# Editing an antibody against a Haladaptatus Hsp20 protein

The target is an Hsp20/alpha crystallin family protein from an unclassified Haladaptatus.

Target sequence: MNKSRSDTDLHVARYEYESGWVVAVDLLELAIDTEYVTVDYLEEEAVIGIDTPTLKTEIDLTLPEQEAEHRFNNGVLVIKNVT

Starting antibody Fv, numbered sequentially along each chain: VH: DVQLQESGPSLVKPSQTLSLTCSVTGDSISSDKGSWIRKFPGNRLEYMGYVRNKDKTKYNPSLKSRISITRDTSKNQYYLDLNSVTTEDTATYYCANGLDYYWGQGTLVTVSA VL: DIVLTQSPATLSVTPGNSVSLSCRASQSIDYNLHWYQQKSHESPRLLIKFAKRLESGIPSRFSGSGSGTDFTLSINSVETEDFGMYFCQQSYNGLATFGGGTKLEIK

Co-folded model of the target and the binder:
């Protein structure tokens, strides 16, 4: 059964500290395998693409700056400033 | 289902603007992403850029000063404009959508004096 | 730029045998690697997305593996319709790049 999950809650935490910032997106609570996730940067946004067998959607997140980088850590998408 | 078709001139003179149209049938482009990709002689592929919903664009830095990608959702079309072409812009040009899963058949554009 | 290096450039195979095609990325791209087939005068056709997910309608003799920097497309028991060009593409940060391709030809 294919289902869309575009209106499910996305858990996002935002942190700012002296020399940078972090935006953390918890994908594990939505059972989204990180293998199905892409991240694109456009202006001051991250466009998170999710393309699983049951969910295909894009989510825009506003970032503090234009330049950013990301990694996946234990089901969490971590987006941060470039140093 | 979804089909894309490129159209435009097959021959363009150096220093002119190359303008191509991508016509999409089988689905609306209004919430999608439209990309342009070109294949040079020798089979090298280069991603040129995209336009997405709300007309947001992102371009390959090597082309940034010369490229414009636009769309018209009422005509269900994407457009490519590449300014100031040289013979090194000779390539087969493709449009693609849906995270580049559906590609057009491609159109060969030759830049020659 | 994320560089994708494909090897070999040309792979000659007798139908019925199996082959593996390599794509190596210049930095980790996790699973954001996709495989396409392109025959002469045709559109590229998506085979595998996200390194290992077989696209609907693609024969099961195709499979993908790898993550990070090293990726493999495998064709088990090559058929005559499989000859052509194969490209890898990354989607890690939104502007795709492509490998140089591997030509699969009859031996």
């Amino acid at each position: 059964m294919n289902k869309s999950r575009s209106d499910t809650d996305l858990h996002v935490a935002r942190y700012e500290y002296e020399s940078g910032w972090v935006v953390a997106v918890d994908l594990l609570e939505l059972a989204i395998d990180t293998e199905y996730v892409t991240v694109d940067y456009l202006e001051e946004e991250a466009v998170i693409g999710i393309d699983t067998p049951t969910l295909k959607t894009e989510i825009d997140l506003t970032l503090p700056e234009q330049e950013a980088e990301h990694r996946f850590n234990n089901g969490v998408l971590v987006i941060k400033n470039v140093t | 289902d979804v089909q894309l078709q490129e159209s435009g001139p097959s021959l363009v003179k150096p220093s002119q603007t190359l303008s191509l149209t991508c016509s999409v049938t089988g689905d609306s482009i209004s919430s999608d992403k439209g990309s342009w990709i070109r294949k040079f002689p020798g089979n090298r592929l280069e991603y040129m850029g995209y336009v997405r919903n709300k007309d947001k664009t992102k371009y390959n830095p090597s082309l940034k000063s010369r490229i414009s990608i636009t769309r018209d959702t009422s005509k269900n079309q994407y457009y490519l404009d590449l300014n100031s072409v040289t013979t090194e812009d000779t390539a087969t040009y493709y449009c693609a959508n849906g995270l580049d899963y559906y590609w057009g058949q491609g159109t060969l554009v030759t830049v020659s004096a | 730029d994320i560089v994708l290096t494909q090897s070999p450039a040309t792979l000659s195979v007798t139908p019925g045998n199996s082959v593996s095609l390599s794509c190596r990325a210049s930095q980790s791209i996790d699973y954001n690697l996709h495989w396409y087939q392109q025959k002469s005068h045709e559109s590229p056709r998506l085979l595998i997305k996200f390194a290992k997910r077989l696209e609907s309608g693609i024969p099961s003799r195709f499979s993908g593996s790898g993550s990070g920097t090293d990726f493999t497309l495998s064709i088990n028991s090559v058929e005559t319709e499989d000859f052509g060009m194969y490209f890898c593409q990354q989607s890690y940060n939104g502007l795709a790049t492509f490998g140089g391709g591997t030509k699969l030809e009859i031996k």

All structures and outcomes here were predicted by computation, and none was measured in an experiment.

## 1. Light Gly94→Ala

Light Gly94, in CDR-L3, only grazed the target's Val39 and Asp40. Changing it to alanine brought a large predicted loss, so the starting sequence remained the working design. The mutant could not be placed reliably on the target. There may have been no room for a methyl group, or the loop may have needed glycine's backbone freedom.

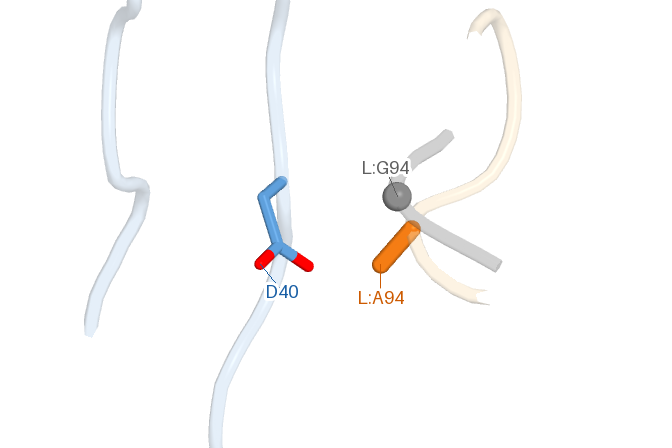
Light Gly94→Ala near target Asp40, with the old side chain in gray, the new one in orange and target residues in blue. Only one of the repeated predictions is pictured each time, with dashes for its possible hydrogen bonds; the description keeps to bonds found in a majority of the models.

## 2. Light Tyr92→Leu

In the same loop, light Tyr92 rested against target His70 and hydrogen-bonded to its backbone. Leucine was expected to hurt and was not kept. No dependable binding mode emerged, perhaps because a short, branched side chain could not replace a broad aromatic face against the histidine.

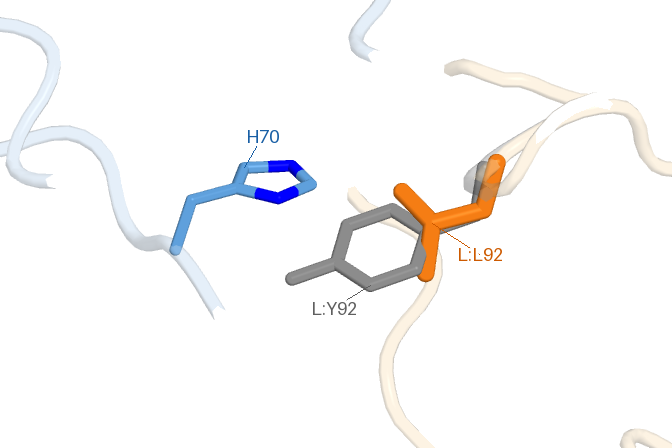
Light Tyr92→Leu beside target His70.

## 3. Light Lys52→Asn

Light Lys52, in CDR-L2, formed a salt bridge with Glu35 in a target loop. The edit gave a predicted loss, and lysine stayed. The modelled complex was uncertain, but asparagine probably lacked both the reach and the charge to hold the glutamate.

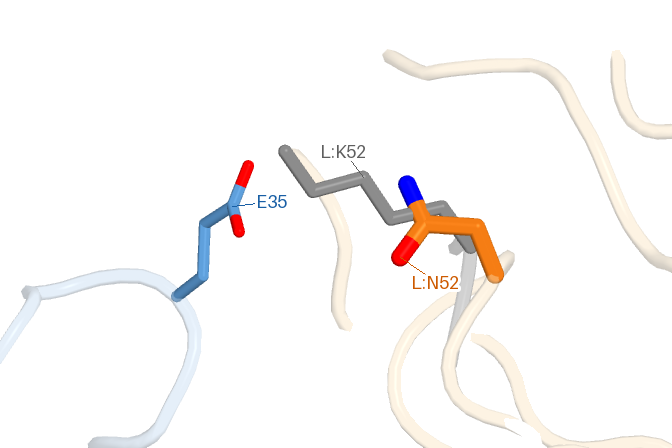
Light Lys52→Asn beside target Glu35.

## 4. Heavy Arg52→Tyr

Heavy Arg52, in CDR-H2, lay against target Val47 and formed salt bridges with target Glu58 and Asp60. Tyrosine was expected to hurt badly and was dropped. This mutant had no trustworthy placement either. Removing a positive charge from beside two carboxylates was the likely cost.

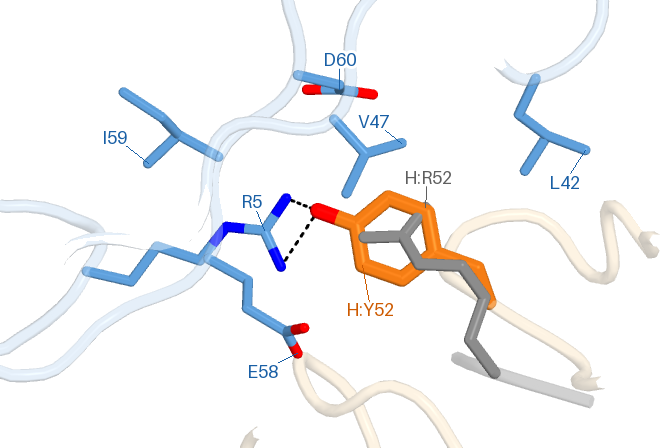
Heavy Arg52→Tyr with target Arg5, Leu42, Val47, Glu58, Ile59 and Asp60.

## 5. Light Lys49→Tyr

Light Lys49, a framework residue, made a salt bridge with target Asp51. The result was a predicted loss, leaving the working design unchanged. With no reliable model, the cause was unclear: either the missing charge or the added ring could have been responsible.

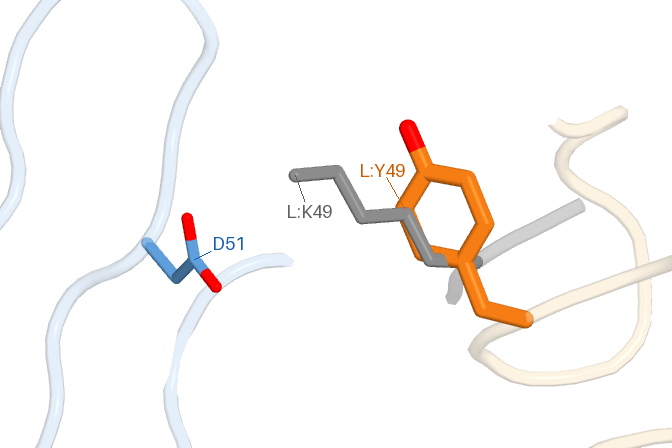
Light Lys49→Tyr beside target Asp51.

## 6. Light Tyr92→Trp

This edit returned to the tyrosine that leaned on target His70 and bonded to its backbone. Tryptophan produced a large predicted gain, and the mutant became the working design.

Light Trp92 gave up the hydrogen bond but covered both target His70 and Phe72. Elsewhere, light Asn32 gained a hydrogen bond to the target's Val37 backbone. Heavy Arg52 replaced heavy Lys58 against target Leu42, and heavy Lys56 lost its salt bridge to target Asp60. Together with the leucine result, this suggested that aromatic surface mattered more at light 92 than the hydroxyl did.

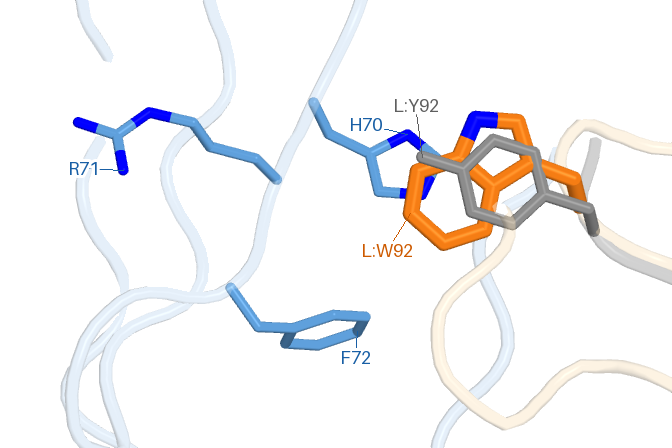
Light Tyr92→Trp with target His70, Arg71 and Phe72.

## 7. Heavy Asp100→Tyr / light Arg53→Asp

Heavy Asp100, in CDR-H3, had no consistent contact with the target, while light Arg53, in CDR-L2, lay against target Tyr36. The pair was expected to help, and both edits were carried forward.

Heavy Tyr100 pressed against target Asp51 and hydrogen-bonded to it, and light Asp53 still touched Tyr36. Light Lys49 lost its bridge to Asp51, and light Asn32 reached target Thr38. Heavy Arg52 traded target Leu42 and Val47 for a salt bridge with Asp40. Replacing an acid with a hydrogen-bond donor near Asp51 plausibly suited this acidic surface, but neither edit was tested alone.

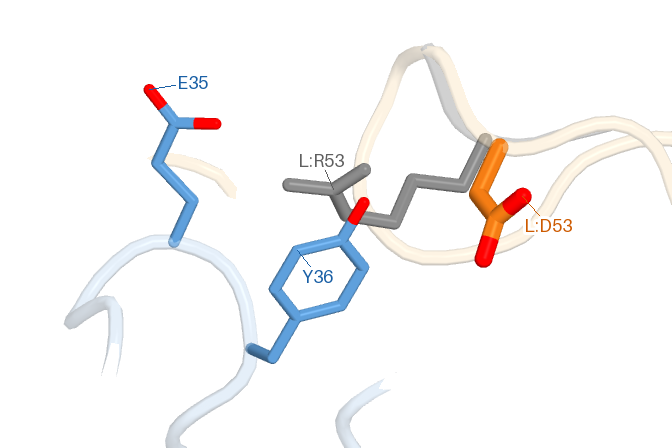
Light Arg53→Asp with target Glu35 and Tyr36.

## 8. Light Phe50→Tyr

Light Phe50, in CDR-L2, sat against target Tyr36 and Asp51. Adding a hydroxyl led to a large predicted loss, so phenylalanine was retained.

Tyrosine kept both contacts and added a hydrogen bond to Asp51, while light Asp53 gained one to Tyr36. However, heavy Tyr100 stopped packing against Asp51, and light Asn32 left target Thr38. The hydroxyl may have crowded an already well-filled spot, costing more than the new bonds returned.

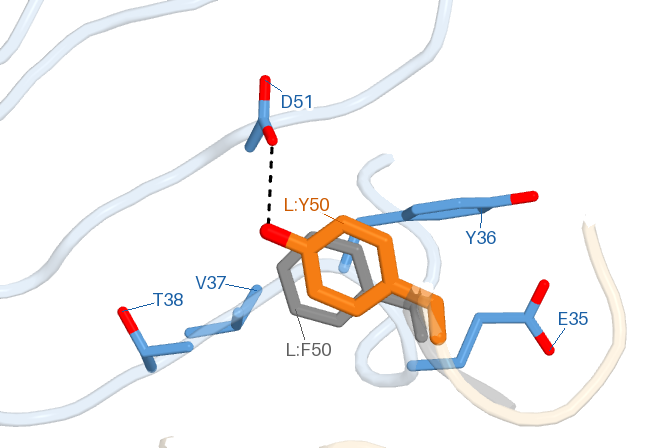
Light Phe50→Tyr with target Glu35, Tyr36, Val37, Thr38 and Asp51.

## 9. Light Asp30→Tyr

Light Asp30, in CDR-L1, touched target Phe72. Tyrosine was expected to hurt considerably, and the edit was discarded.

Locally the ring looked comfortable, contacting Phe72 and hydrogen-bonding to its backbone. But light Asn32 lost target Thr38, and light Asn93 lost target Tyr41. The extra bulk may have shifted the light chain, although the contacts did not fully explain so large a drop.

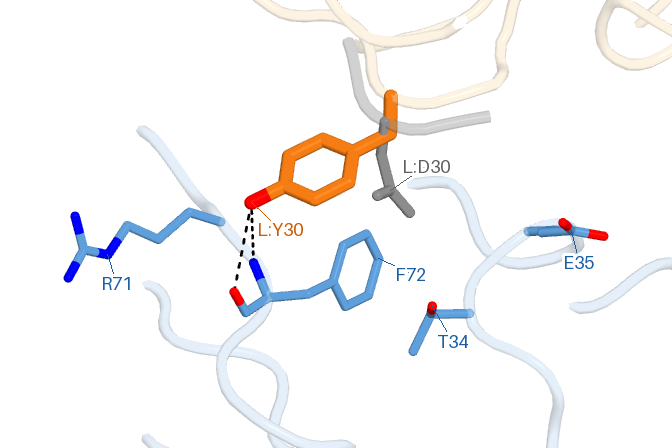
Light Asp30→Tyr with target Thr34, Glu35, Arg71 and Phe72.

## 10. Heavy Tyr100→Trp / light Ser91→Thr

Heavy Tyr100 held target Asp51 through packing and a hydrogen bond, and light Ser91, in CDR-L3, brushed target Thr38 and Val39. Together the edits gave a large predicted loss, and neither was kept.

Heavy Trp100 found no stable contact, while light Thr91 remained as marginal as serine. Light Lys49 recovered its bridge to Asp51, and heavy Arg52 swung from target Asp40 to Val47 and Asp60. Losing the tyrosine's grip was a plausible cause, though threonine's added methyl could also have contributed.

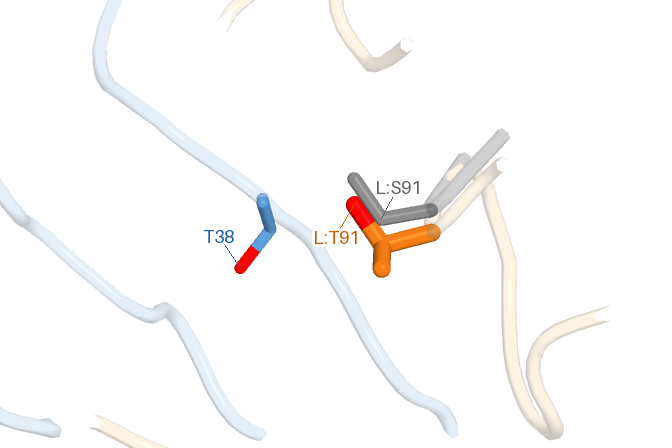
Light Ser91→Thr beside target Thr38.

## 11. Light Asn32→Tyr

Light Asn32, in CDR-L1, hydrogen-bonded to the backbone of target Val37 and rested on Thr38. The mutant showed a steep predicted loss and was set aside.

Tyrosine touched more of the target, bonding to the Thr34 and Val37 backbones and contacting Val37, Thr38 and Phe72. Yet heavy Tyr100 lost target Asp51 entirely, light Asp30 lost Phe72, and light Asp53 came close to the like-charged target Glu35. The ring apparently won its contacts by displacing the rest of the interface.

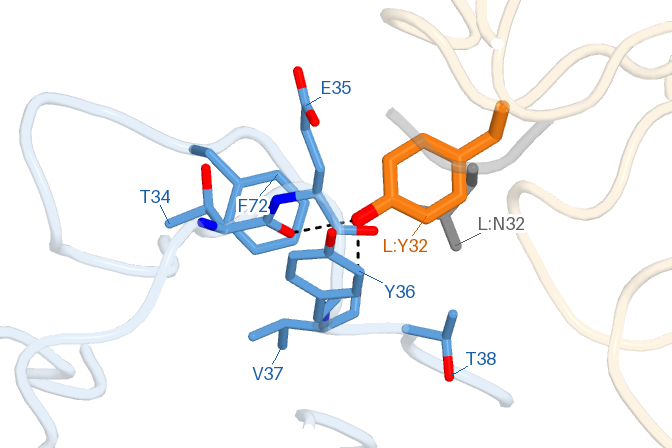
Light Asn32→Tyr with target Thr34, Glu35, Tyr36, Val37, Thr38 and Phe72.

## 12. Light Gly94→Val

Light Gly94 still made only glancing contact with target Val39 and Asp40. Valine was expected to hurt severely, and glycine stayed. As with alanine, no convincing complex formed, suggesting that the position had little tolerance for a side chain.

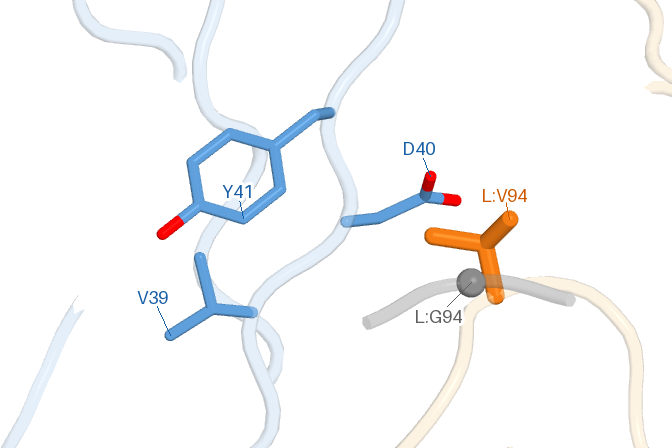
Light Gly94→Val with target Val39, Asp40 and Tyr41.

## 13. Heavy Lys56→Trp

Heavy Lys56, in CDR-H2, lay along target Leu42 and formed a salt bridge with Glu45. A large predicted loss ruled tryptophan out. The mutant's position on the target was unresolved. Lysine probably suited this site by offering a hydrocarbon stem to the leucine and a charged tip to the glutamate, a combination tryptophan lacked.

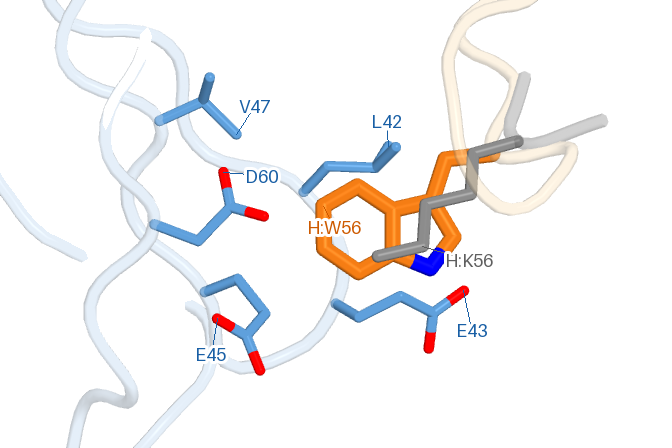
Heavy Lys56→Trp with target Leu42, Glu43, Glu45, Val47 and Asp60.

## 14. Light Tyr31→Met / light Asp53→Ala

Light Tyr31, in CDR-L1, packed against target Glu35 and hydrogen-bonded to it, while light Asp53 touched target Tyr36. This combination was expected to hurt and was not adopted.

Methionine kept the packing without the hydrogen bond, and alanine scarcely reached Tyr36. Heavy Arg52 also exchanged its bridge to target Asp40 for contact with Val47. Both edits thinned the contacts with the same target loop, so the loss could not be assigned to either.

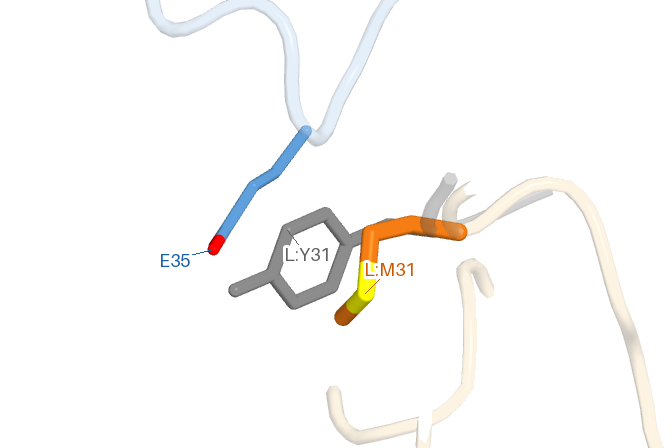
Light Tyr31→Met beside target Glu35.

## 15. Heavy Lys58→Ala

Heavy Lys58, in CDR-H2, formed a salt bridge with target Asp40, hydrogen-bonded to the Tyr41 backbone and touched Leu42. Trimming it caused a large predicted loss, so the lysine remained.

Alanine only skimmed Leu42. Heavy Lys33 picked up Asp40 and heavy Tyr50 reached Leu42, while light Asp30 and Asn32 lost their packing on the target. The neighbors apparently could not replace a side chain that engaged both a carboxylate and the strand's backbone.

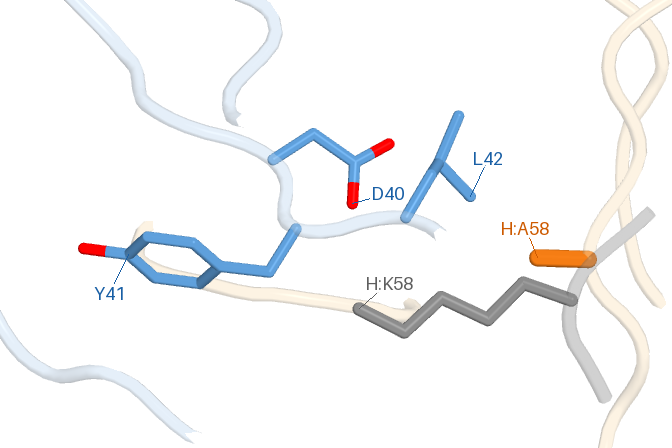
Heavy Lys58→Ala with target Asp40, Tyr41 and Leu42.

## 16. Light Phe50→Val

Here the phenyl ring lying against target Tyr36 and Asp51 was exchanged for a smaller, branched group. The outcome was a predicted loss, and the working design kept phenylalanine.

Valine contacted target Glu35 and Tyr36 but not Asp51. Heavy Tyr100 shifted its hydrogen bond to the Asp51 backbone, and light Asn32 lost target Thr38. With tyrosine also disfavored, the site seemed to fit a plain phenyl ring closely.

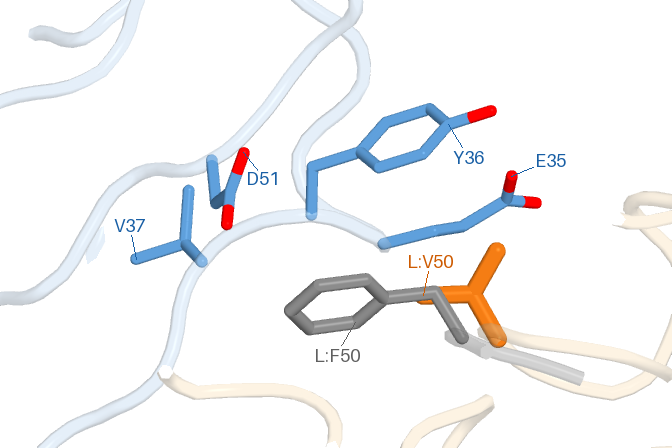
Light Phe50→Val with target Glu35, Tyr36, Val37 and Asp51.

## 17. Heavy Leu99→Trp

Heavy Leu99, in CDR-H3, fell just short of solid contact with target Thr38, Gly49 and Asp51. Tryptophan delivered a predicted gain and joined the working design.

The indole spread across target Thr38, Asp40, Val47, Gly49 and Glu58, and hydrogen-bonded to Glu58. Heavy Arg52 gave up its bridge to target Asp40 and returned to Leu42. Because Gly49 has no side chain, it probably left a hollow in the sheet that tryptophan filled better than leucine.

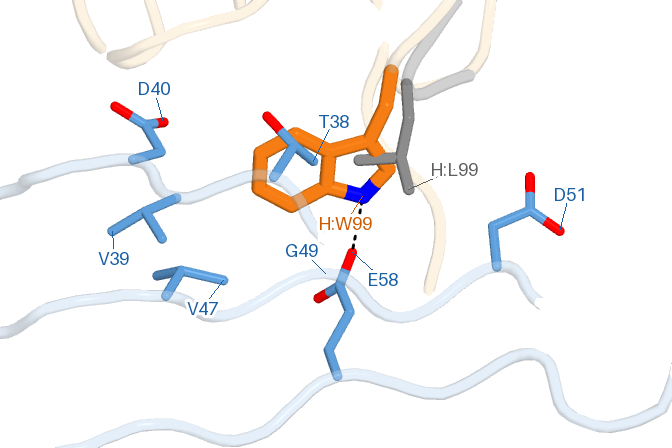
Heavy Leu99→Trp with target Thr38, Val39, Asp40, Val47, Gly49, Asp51 and Glu58.

## The final design

The best design overall carried heavy Leu99→Trp / heavy Asp100→Tyr / light Arg53→Asp / light Tyr92→Trp. It had a confidently modelled interface and represented a large predicted gain over the start.

Final sequence: VH: DVQLQESGPSLVKPSQTLSLTCSVTGDSISSDKGSWIRKFPGNRLEYMGYVRNKDKTKYNPSLKSRISITRDTSKNQYYLDLNSVTTEDTATYYCANGWYYYWGQGTLVTVSA VL: DIVLTQSPATLSVTPGNSVSLSCRASQSIDYNLHWYQQKSHESPRLLIKFAKDLESGIPSRFSGSGSGTDFTLSINSVETEDFGMYFCQQSWNGLATFGGGTKLEIK

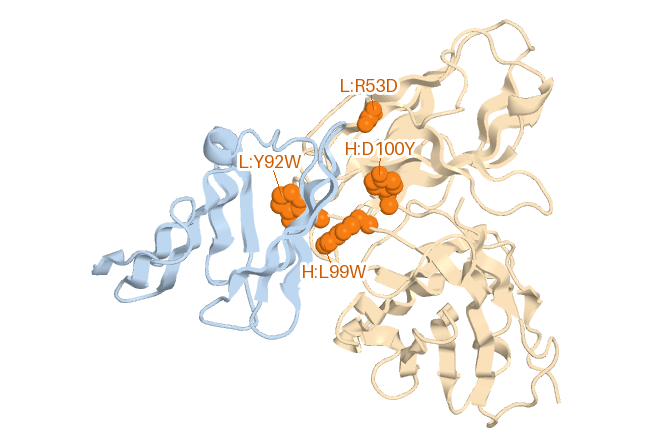
The final complex, with the target in pale blue, the antibody in pale orange and side chains that differ from the start as orange spheres.

## What this target wants from a binder

The predictions favored positive charges facing the target's acids: heavy Arg52 at Glu58, heavy Lys56 at Glu45, heavy Lys58 at Asp40 and light Lys52 at Glu35. Each neutral replacement tried was expected to hurt, as was replacing light Lys49 in the starting design.

They also favored aromatics where space was available. Light Trp92 covered target His70 and Phe72, heavy Trp99 lay over target Gly49, and light Phe50 fitted against target Tyr36 and Asp51. Tyrosines at heavy 50, heavy 100 and light 31 hydrogen-bonded to target Asp40, Asp51 and Glu35 respectively, though their individual contributions were never isolated.

Elsewhere, the predictions favored staying small, with glycine at light 94, aspartate at light 30 and asparagine at light 32 beside the target's Val37 backbone. They argued against tyrosine at light 30, 32 or 50, where each new hydrogen bond came with lost contacts at neighboring positions.